Designing a minibinder against an ACT domain-containing protein

The target is an ACT domain-containing protein from an Acidobacteriota bacterium, and the sequence used may be just one domain of it. The site lies mainly across a set of beta strands that expose a mixture of aromatic, aliphatic and charged side chains.

Target sequence: MAALDHRTELLPFAVSDEPGYSLTHWTQAHWSIRVWGSLGPFWADSFSLALSHARIGISRGFARQDGAGRWIADFLLSPAADAPDPSSLDFLSLASGAASAHDGGPIVLSHYALDGSPDVGPSLYLEVRGPDRLGFLGSLLRALARLELSPREMLITTREGEAFDRFYLKTLTGGVPSDDVRRALEERLDAAVRARRAGPPRPLADVAGPAA

Starting 94-residue minibinder: MKLLSDDAEIEELEPGVVEITLNNGAIVDLFINEEQVQVWVDDEDNPGDNFSARFEADEDAEDEDVFRKIVVKVQGVEYLIVIYKDGEVEVYKI

This is the structural model for those sequences.
Amino acid sequence: MAALDHRTELLPFAVSDEPGYSLTHWTQAHWSIRVWGSLGPFWADSFSLALSHARIGISRGFARQDGAGRWIADFLLSPAADAPDPSSLDFLSLASGAASAHDGGPIVLSHYALDGSPDVGPSLYLEVRGPDRLGFLGSLLRALARLELSPREMLITTREGEAFDRFYLKTLTGGVPSDDVRRALEERLDAAVRARRAGPPRPLADVAGPAA
Amino acid sequence: MKLLSDDAEIEELEPGVVEITLNNGAIVDLFINEEQVQVWVDDEDNPGDNFSARFEADEDAEDEDVFRKIVVKVQGVEYLIVIYKDGEVEVYKI
Repeated sequence: MAALDHRTELLPFAVSDEPGYSLTHWTQAHWSIRVWGSLGPFWADSFSLALSHARIGISRGFARQDGAGRWIADFLLSPAADAPDPSSLDFLSLASGAASAHDGGPIVLSHYALDGSPDVGPSLYLEVRGPDRLGFLGSLLRALARLELSPREMLITTREGEAFDRFYLKTLTGGVPSDDVRRALEERLDAAVRARRAGPPRPLADVAGPAA
Repeated sequence: MKLLSDDAEIEELEPGVVEITLNNGAIVDLFINEEQVQVWVDDEDNPGDNFSARFEADEDAEDEDVFRKIVVKVQGVEYLIVIYKDGEVEVYKI
């Protein structure tokens, strides 16, 4: 059952087509950013990778796009102690920049699940769990972008050092991914699970999102 | 004193950061500054219930000690979250 009241306050798509952002400082090292407007279908991968390169993690997130490619996204930022002050960054430039040259490292998962049933709507549902580290989200989003998959909606969570991210994916034309694309995604995700079980070395990334 | 402390656990993780664990397993995190609160709802078993929302301080509240009241509906149950200017938080099932 949907929680209608809180949903209507999350993503008011009456926001302008013009890209913009609002940065909020909560307390101590907690910041959040809201990004909105007509952004490219893959803006979030470069955005996330650029943040991780600056040693700023994303520990919570909620984002969605409408059928016209208008986005609204809320991210809770977790800067490392040596990261630049978030108020010094041009987040609009990060959201509208060209493909980032930054690399987030290999994707390592402890678990994933895909659900393409009609119950999830006109989307392919993906959930993943893995070690929370800088570059995890950006690397995942980049892999999805290489399959031309864009999240209609995404939910980013970090609890006790584990990332738990969920996506309702669509193609660039707005439909459910083909069987070939789903199979390619499964092969990539299976490899990421095998990499976890083999014990690959973790990158020397600093602080991931807040550990529980 | 708190009517719903038996239905939820409320923990101040640090000043301005409050975590509410509802009896149904959903987690409601509040991030509070002098002007706004951001609410994050995370229900692992019901991803469609997850959201983030922001609310301004209620300058017109009848109780001058209240920063903001928020109603959150999770798994069909409505909860009233009362945030006070001194940082205290109360949760009521309604």

Every structure and binding outcome here is a computed prediction, not a measurement. Target residues are always labelled as such, and all others belong to the binder.

At the start, the binder's F31 lies against target W26, H30 and L76, while W40 covers target R60, G61 and D74 through L76. E19, D29, D42 and E44 form salt bridges with target arginines. Each design is made from, and compared with, the best one so far, called the parent.

The first design combines G16T with D29Q and ranks far worse. The loop residue at 16 only grazes the target in either form. On strand 3, D29 pairs with target R60 and R159, whereas neutral glutamine merely rests against the former. The lost charge is the likelier cause, though the two changes are not tested apart.

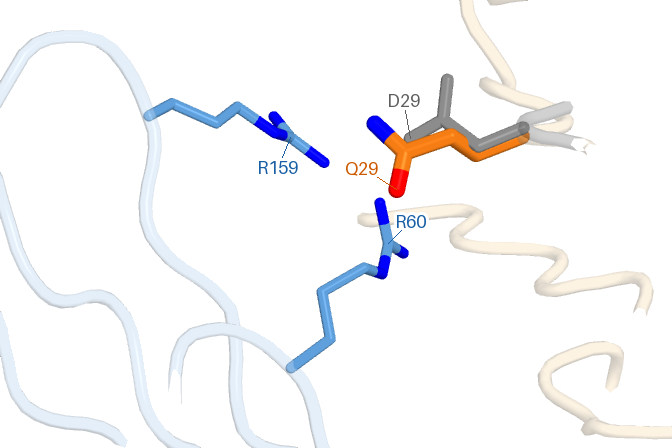
D29Q is shown with the old side chain in gray, the new one in orange, and target R60 and R159 in blue. In every panel, a dashed line is a polar contact in that particular model; only those that persist from model to model count as bonds in the text.

G16Q with F31L is predicted to impair binding. Position 16 stays peripheral. On strand 3, leucine keeps the contacts with target W26 and L76 but no longer reaches target H30. The binder shifts, and E14 and Q38 lose hydrogen bonds. A flat ring may fill this patch better than a branched chain.

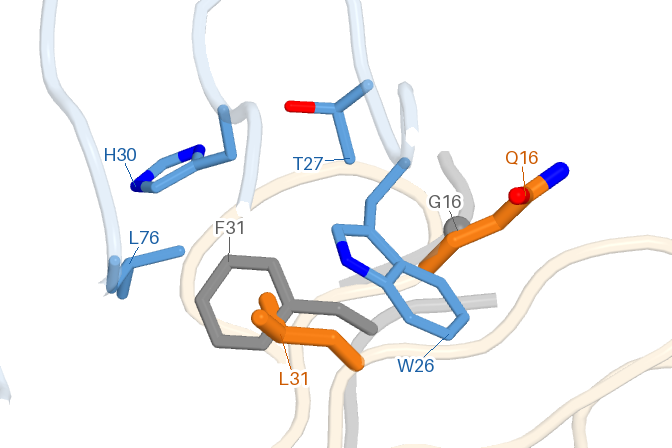
F31L and G16Q beside target W26, T27, H30 and L76.

Next come E44S and G76S, and computed binding goes down. Position 76 makes no lasting contact either way. From its loop, E44 forms a salt bridge with target R129 and leans on target F164. Serine does neither, presumably because it lacks both the charge and the reach.

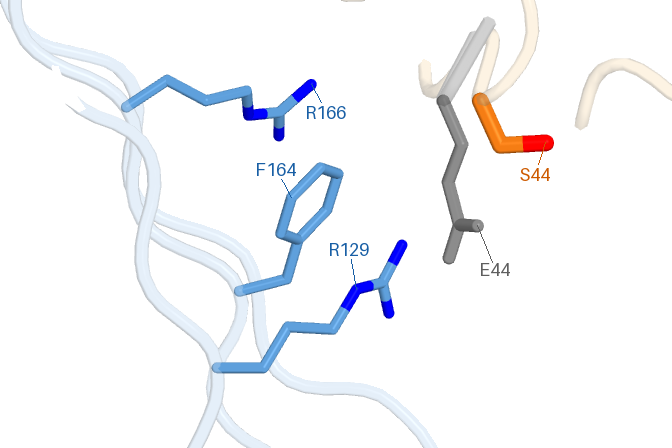
E44S with target R129, F164 and R166.

The design with I27K, F31Y and N50F ranks higher. In a loop, N50 meets only target L155, while phenylalanine also reaches target F62. Tyrosine at 31 keeps the same partners as before, and lysine at 27, on strand 3, touches target R159 less than isoleucine does. Extra nonpolar burial at 50 is a plausible but unisolated explanation. All three changes pass into the new parent.

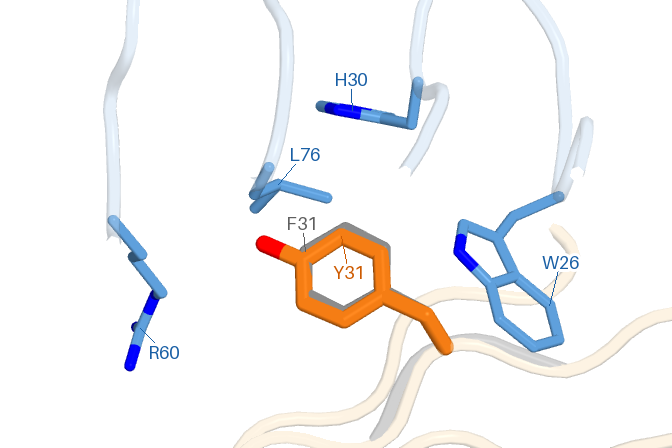
F31Y among target W26, H30, R60 and L76.

With P15T, W40M and D58L, the binder is predicted to bind far worse. On strand 4, W40 spans target R60, G61, D74 and L76, and methionine retains only the arginine. Glycine leaves room on a strand's surface that a broad indole probably fills well. In the loops, position 15 loses its backbone hydrogen bond to target T27, and L58 gains contact with target D5.

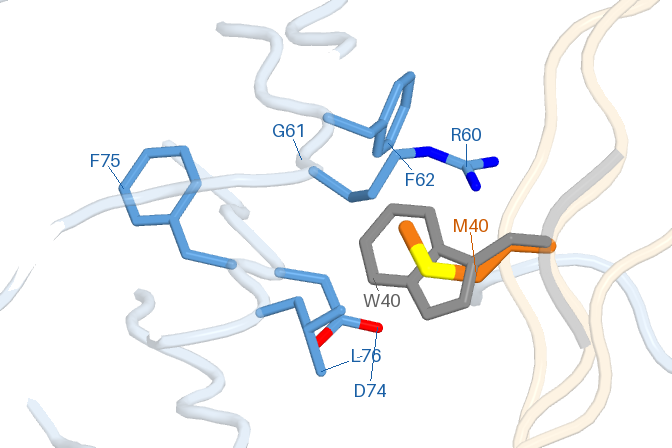
W40M with target R60, G61, F62, D74, F75 and L76.

E14T, Y31N and R68F together rank far lower. Small, polar asparagine at 31 keeps target W26 but gives up target H30 and L76. On strand 1, the hydrogen bond from 14 moves from target H30 to target Q28, and on strand 6, position 68 leaves target A3. Any of these could contribute.

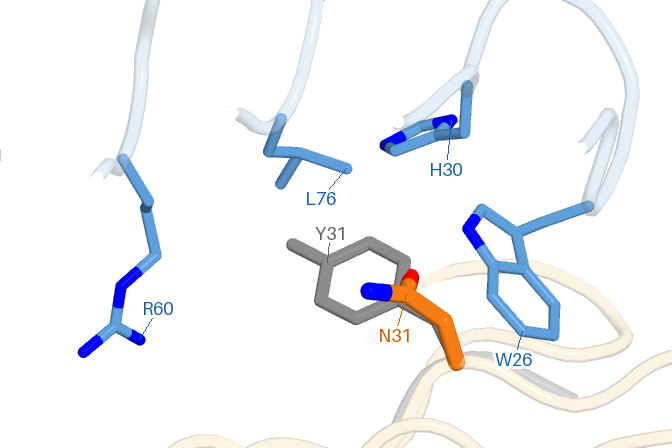
Y31N near target W26, H30, R60 and L76.

Pairing Y31F with F51Q is predicted to impair binding. The ring at 31 trades target H30 for target R60. On strand 5, F51 only brushes target R7, while glutamine settles against target H6. Elsewhere, W40 loses target L76 and E19 gains a salt bridge. These mixed exchanges offer no clear explanation.

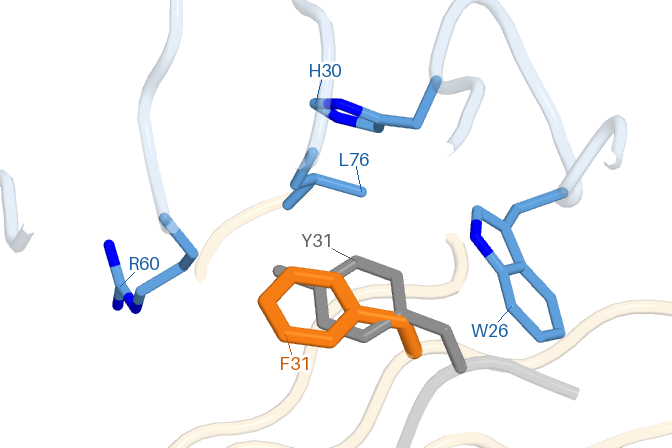
Y31F beside target W26, H30, R60 and L76.

The combination of Y31T, F51Q and I70L ranks far worse. Threonine holds only target W26, Q51 skims the target's N-terminus, and position 70 on strand 6 loses a faint contact. The binder shifts, and both 31 and 40 come away from target L76, suggesting again that a small residue at 31 leaves this patch poorly covered.

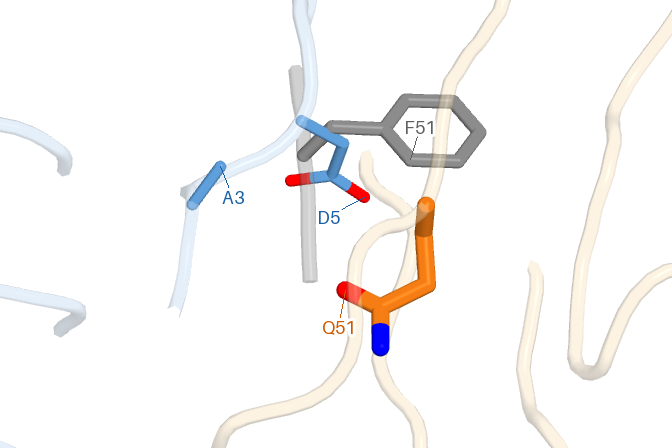
F51Q near target A3 and D5, with the old binder overlaid on the new pose.

W40R, F50L and R54N send computed binding sharply down. Arginine at 40 forms a salt bridge with target D74 but abandons target R60 and G61. Leucine at 50 loses target F62, asparagine at 54 on strand 5 loses the hydrogen bond to target T24, and the binder moves. A new charge pair apparently cannot make up for these losses.

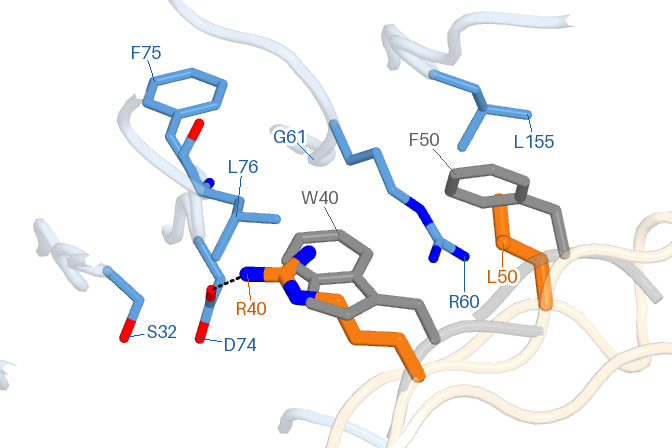
W40R and F50L with target residues including R60, G61, D74, L76 and L155.

V17E with Y31H probably ranks lower, though the result is uncertain. Histidine keeps the partners of tyrosine, and position 17 on strand 2 remains marginal. Any cost may be indirect, since E14 and P15 lose their hydrogen bonds and W40 parts from target L76. The parent stays the same.

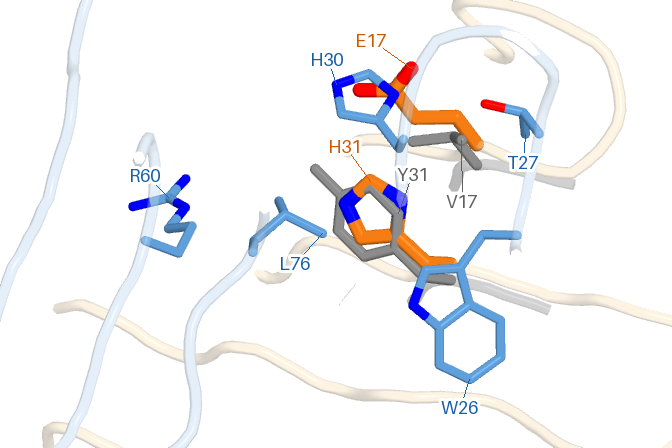
Y31H and V17E beside target W26, T27, H30, R60 and L76.

A design carrying E14R, D42M and I70V is predicted to bind far worse. Arginine at 14 still hydrogen-bonds to target H30, and position 70 has little contact to lose. On strand 4, however, D42 pairs with target R159 and R166, while methionine simply lies against target R60. Removing an acid from between these arginines is the likeliest penalty.

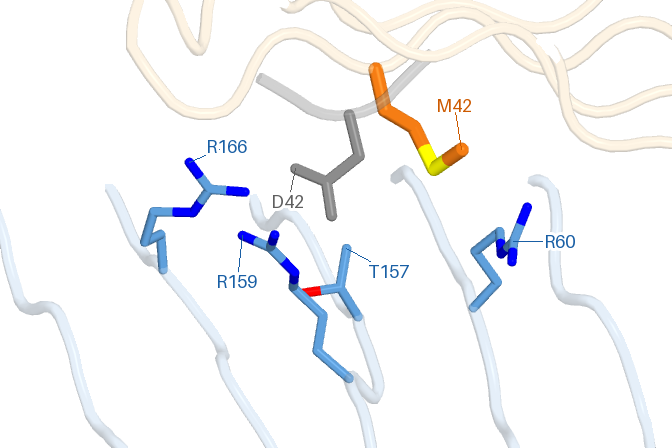
D42M with target R60, T157, R159 and R166.

Q36E and G48E together are predicted to improve binding. On strand 4, either residue at 36 rests against target W26. Loop position 48, previously without a stable partner, now makes a backbone hydrogen bond to target R7, and E44 gains one to target R166. Added negative charge may suit this arginine-rich surface, or the loop may sit better without glycine. Both changes join the parent.

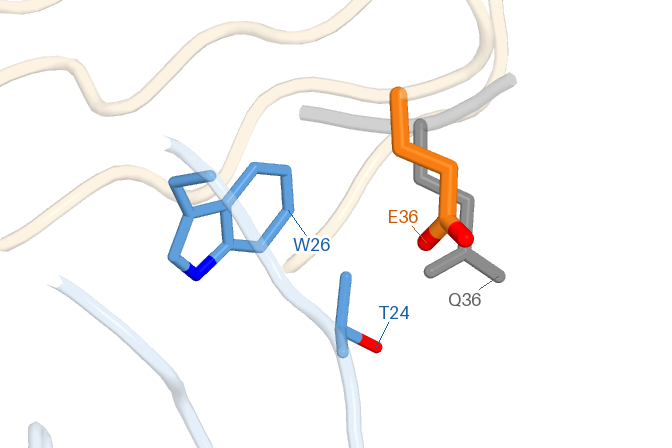
Q36E next to target T24 and W26.

V37L, D42T and E78R give a design that ranks far lower. Position 37 on strand 4 remains at the fringe of target W26, and 78 on strand 7 has no stable partner before or after. Threonine at 42 loses the salt bridge to target R166 and loosens from target T157. As with methionine, the missing carboxylate is the natural suspect.

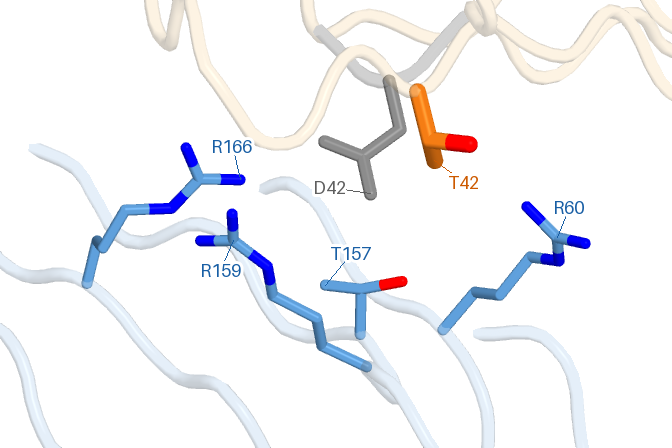
D42T among target R60, T157, R159 and R166.

With W40L and F50L, computed binding goes far down. Leucine at 40 reaches only target R60. Leucine at 50 keeps target L155 and T157 but loses target F62 and a backbone hydrogen bond to target R7, and the binder changes position. Hydrophobicity alone seems insufficient for this pair, where the breadth of the rings probably matters.

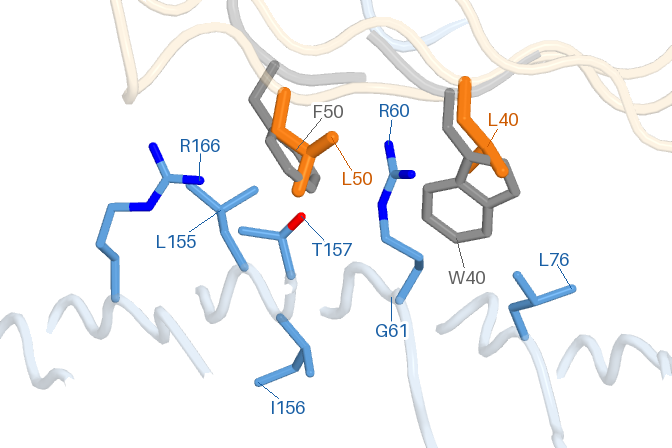
F50L and W40L with target residues including R60, G61, L76, L155 and T157.

F50D plus F51Q ranks worse. Aspartate gains a salt bridge to target R166 but vacates the surface formed by target F62, L155 and T157. F51 lies against target H6 and F62 in this parent, whereas glutamine hardly reaches the histidine. Once more, a charge pair appears to be a poor trade for ring contacts.

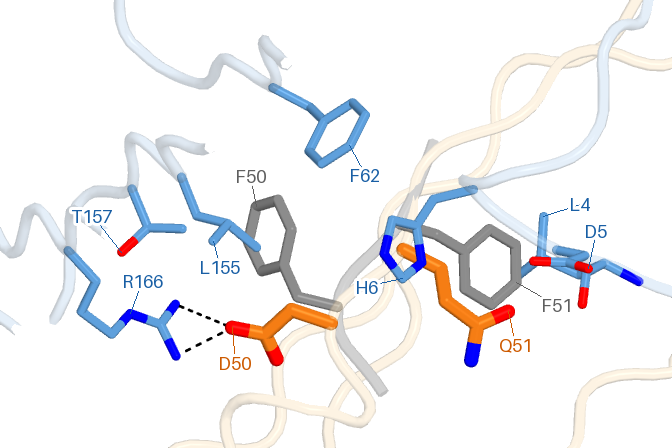
F50D and F51Q with target residues including H6, F62, L155, T157 and R166.

The design combining Y31F and F51H is predicted to bind better. Position 31 keeps its partners without the hydroxyl. Histidine at 51 stays against target F62 and both touches and hydrogen-bonds to target T8, which A53 now meets too. Because Y31F accompanies a loss when paired with F51Q in an earlier parent, the polar ring at 51 is the likelier contributor, though it is not tested alone. Both changes are carried forward.

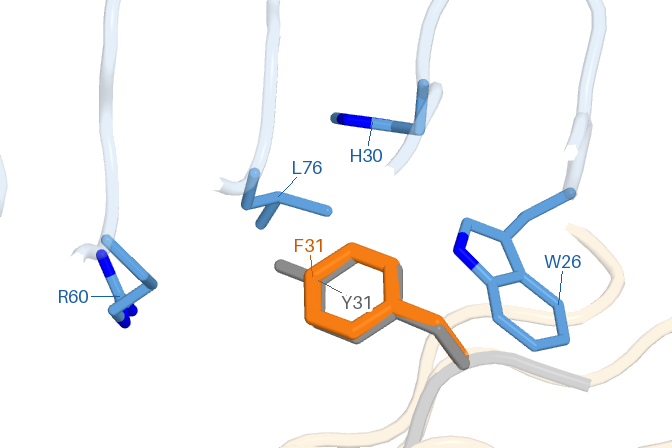
Y31F with target W26, H30, R60 and L76.

I32M, P47W and H51L rank far worse. Position 32 on strand 3 stays marginal. Tryptophan at loop position 47 turns glancing contacts into close ones with target L155, R166 and Y168, and adds target E153. Yet leucine at 51 exchanges target T8 and F62 for target H6, and E19, W40 and E44 all lose interactions. The bulkier loop may be gaining contact at the expense of the wider fit.

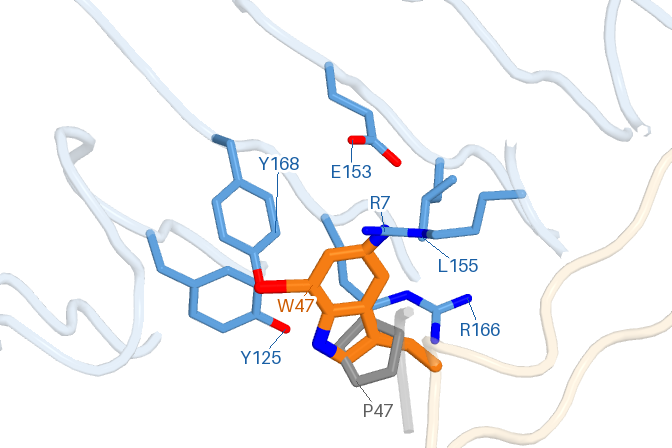
P47W among target R7, Y125, E153, L155, R166 and Y168.

R54P with R68L is predicted to impair binding. R54 hydrogen-bonds to target T24 and lies along target W26, while proline touches target R34 instead and may also distort strand 5. Leucine at 68 cannot reproduce the arginine's hydrogen bonds to target H6 and the backbone of target D5. Either change could be responsible.

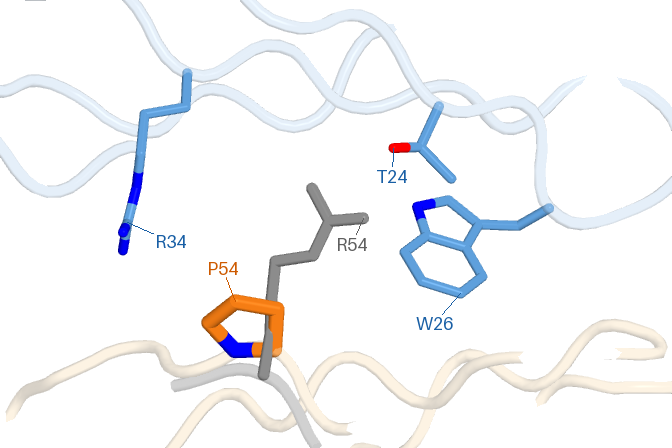
R54P near target T24, W26 and R34.

The best design overall is the one produced by Y31F and F51H, and it ranks far better than the start. It carries I27K, Q36E, G48E, N50F and F51H, with position 31 back at its original phenylalanine. Its interface is predicted with confidence and includes backbone pairing between V71 and target H6 and T8.

Final sequence: MKLLSDDAEIEELEPGVVEITLNNGAKVDLFINEEEVQVWVDDEDNPEDFHSARFEADEDAEDEDVFRKIVVKVQGVEYLIVIYKDGEVEVYKI

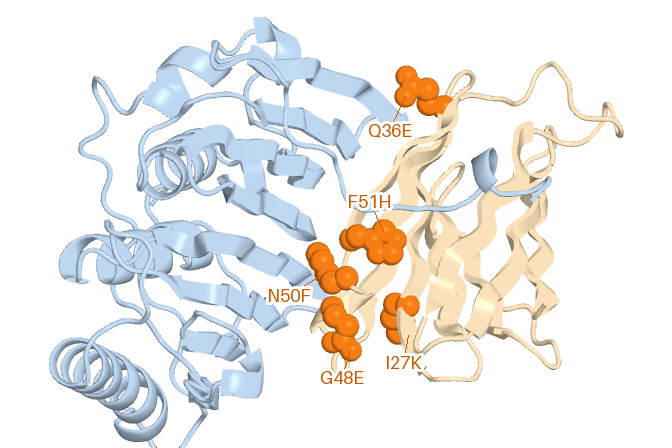
The whole final complex, with the target in pale blue, the binder in pale orange and side chains that differ from the start as orange spheres.

Against this target, the predictions favor an aromatic core supported by acids. They prefer phenylalanine or tyrosine at 31 against target W26, H30 and L76, tryptophan at 40 over target G61 and its neighbors, and phenylalanine at 50 against target F62 and L155. At 51, the best design has histidine, a ring that can also hydrogen-bond to target T8.

Around that core, the predictions favor keeping D29, D42 and E44 opposite target R60, R129, R159 and R166, along with the glutamate pair at 36 and 48 and the hydrogen-bonding arginines at 54 and 68. Since the changes come in groups, each single-position preference is an inference. The computed rankings argue against removing the core rings, neutralizing the paired acids, or accepting a new salt bridge or bulky contact when established contacts are lost along with it.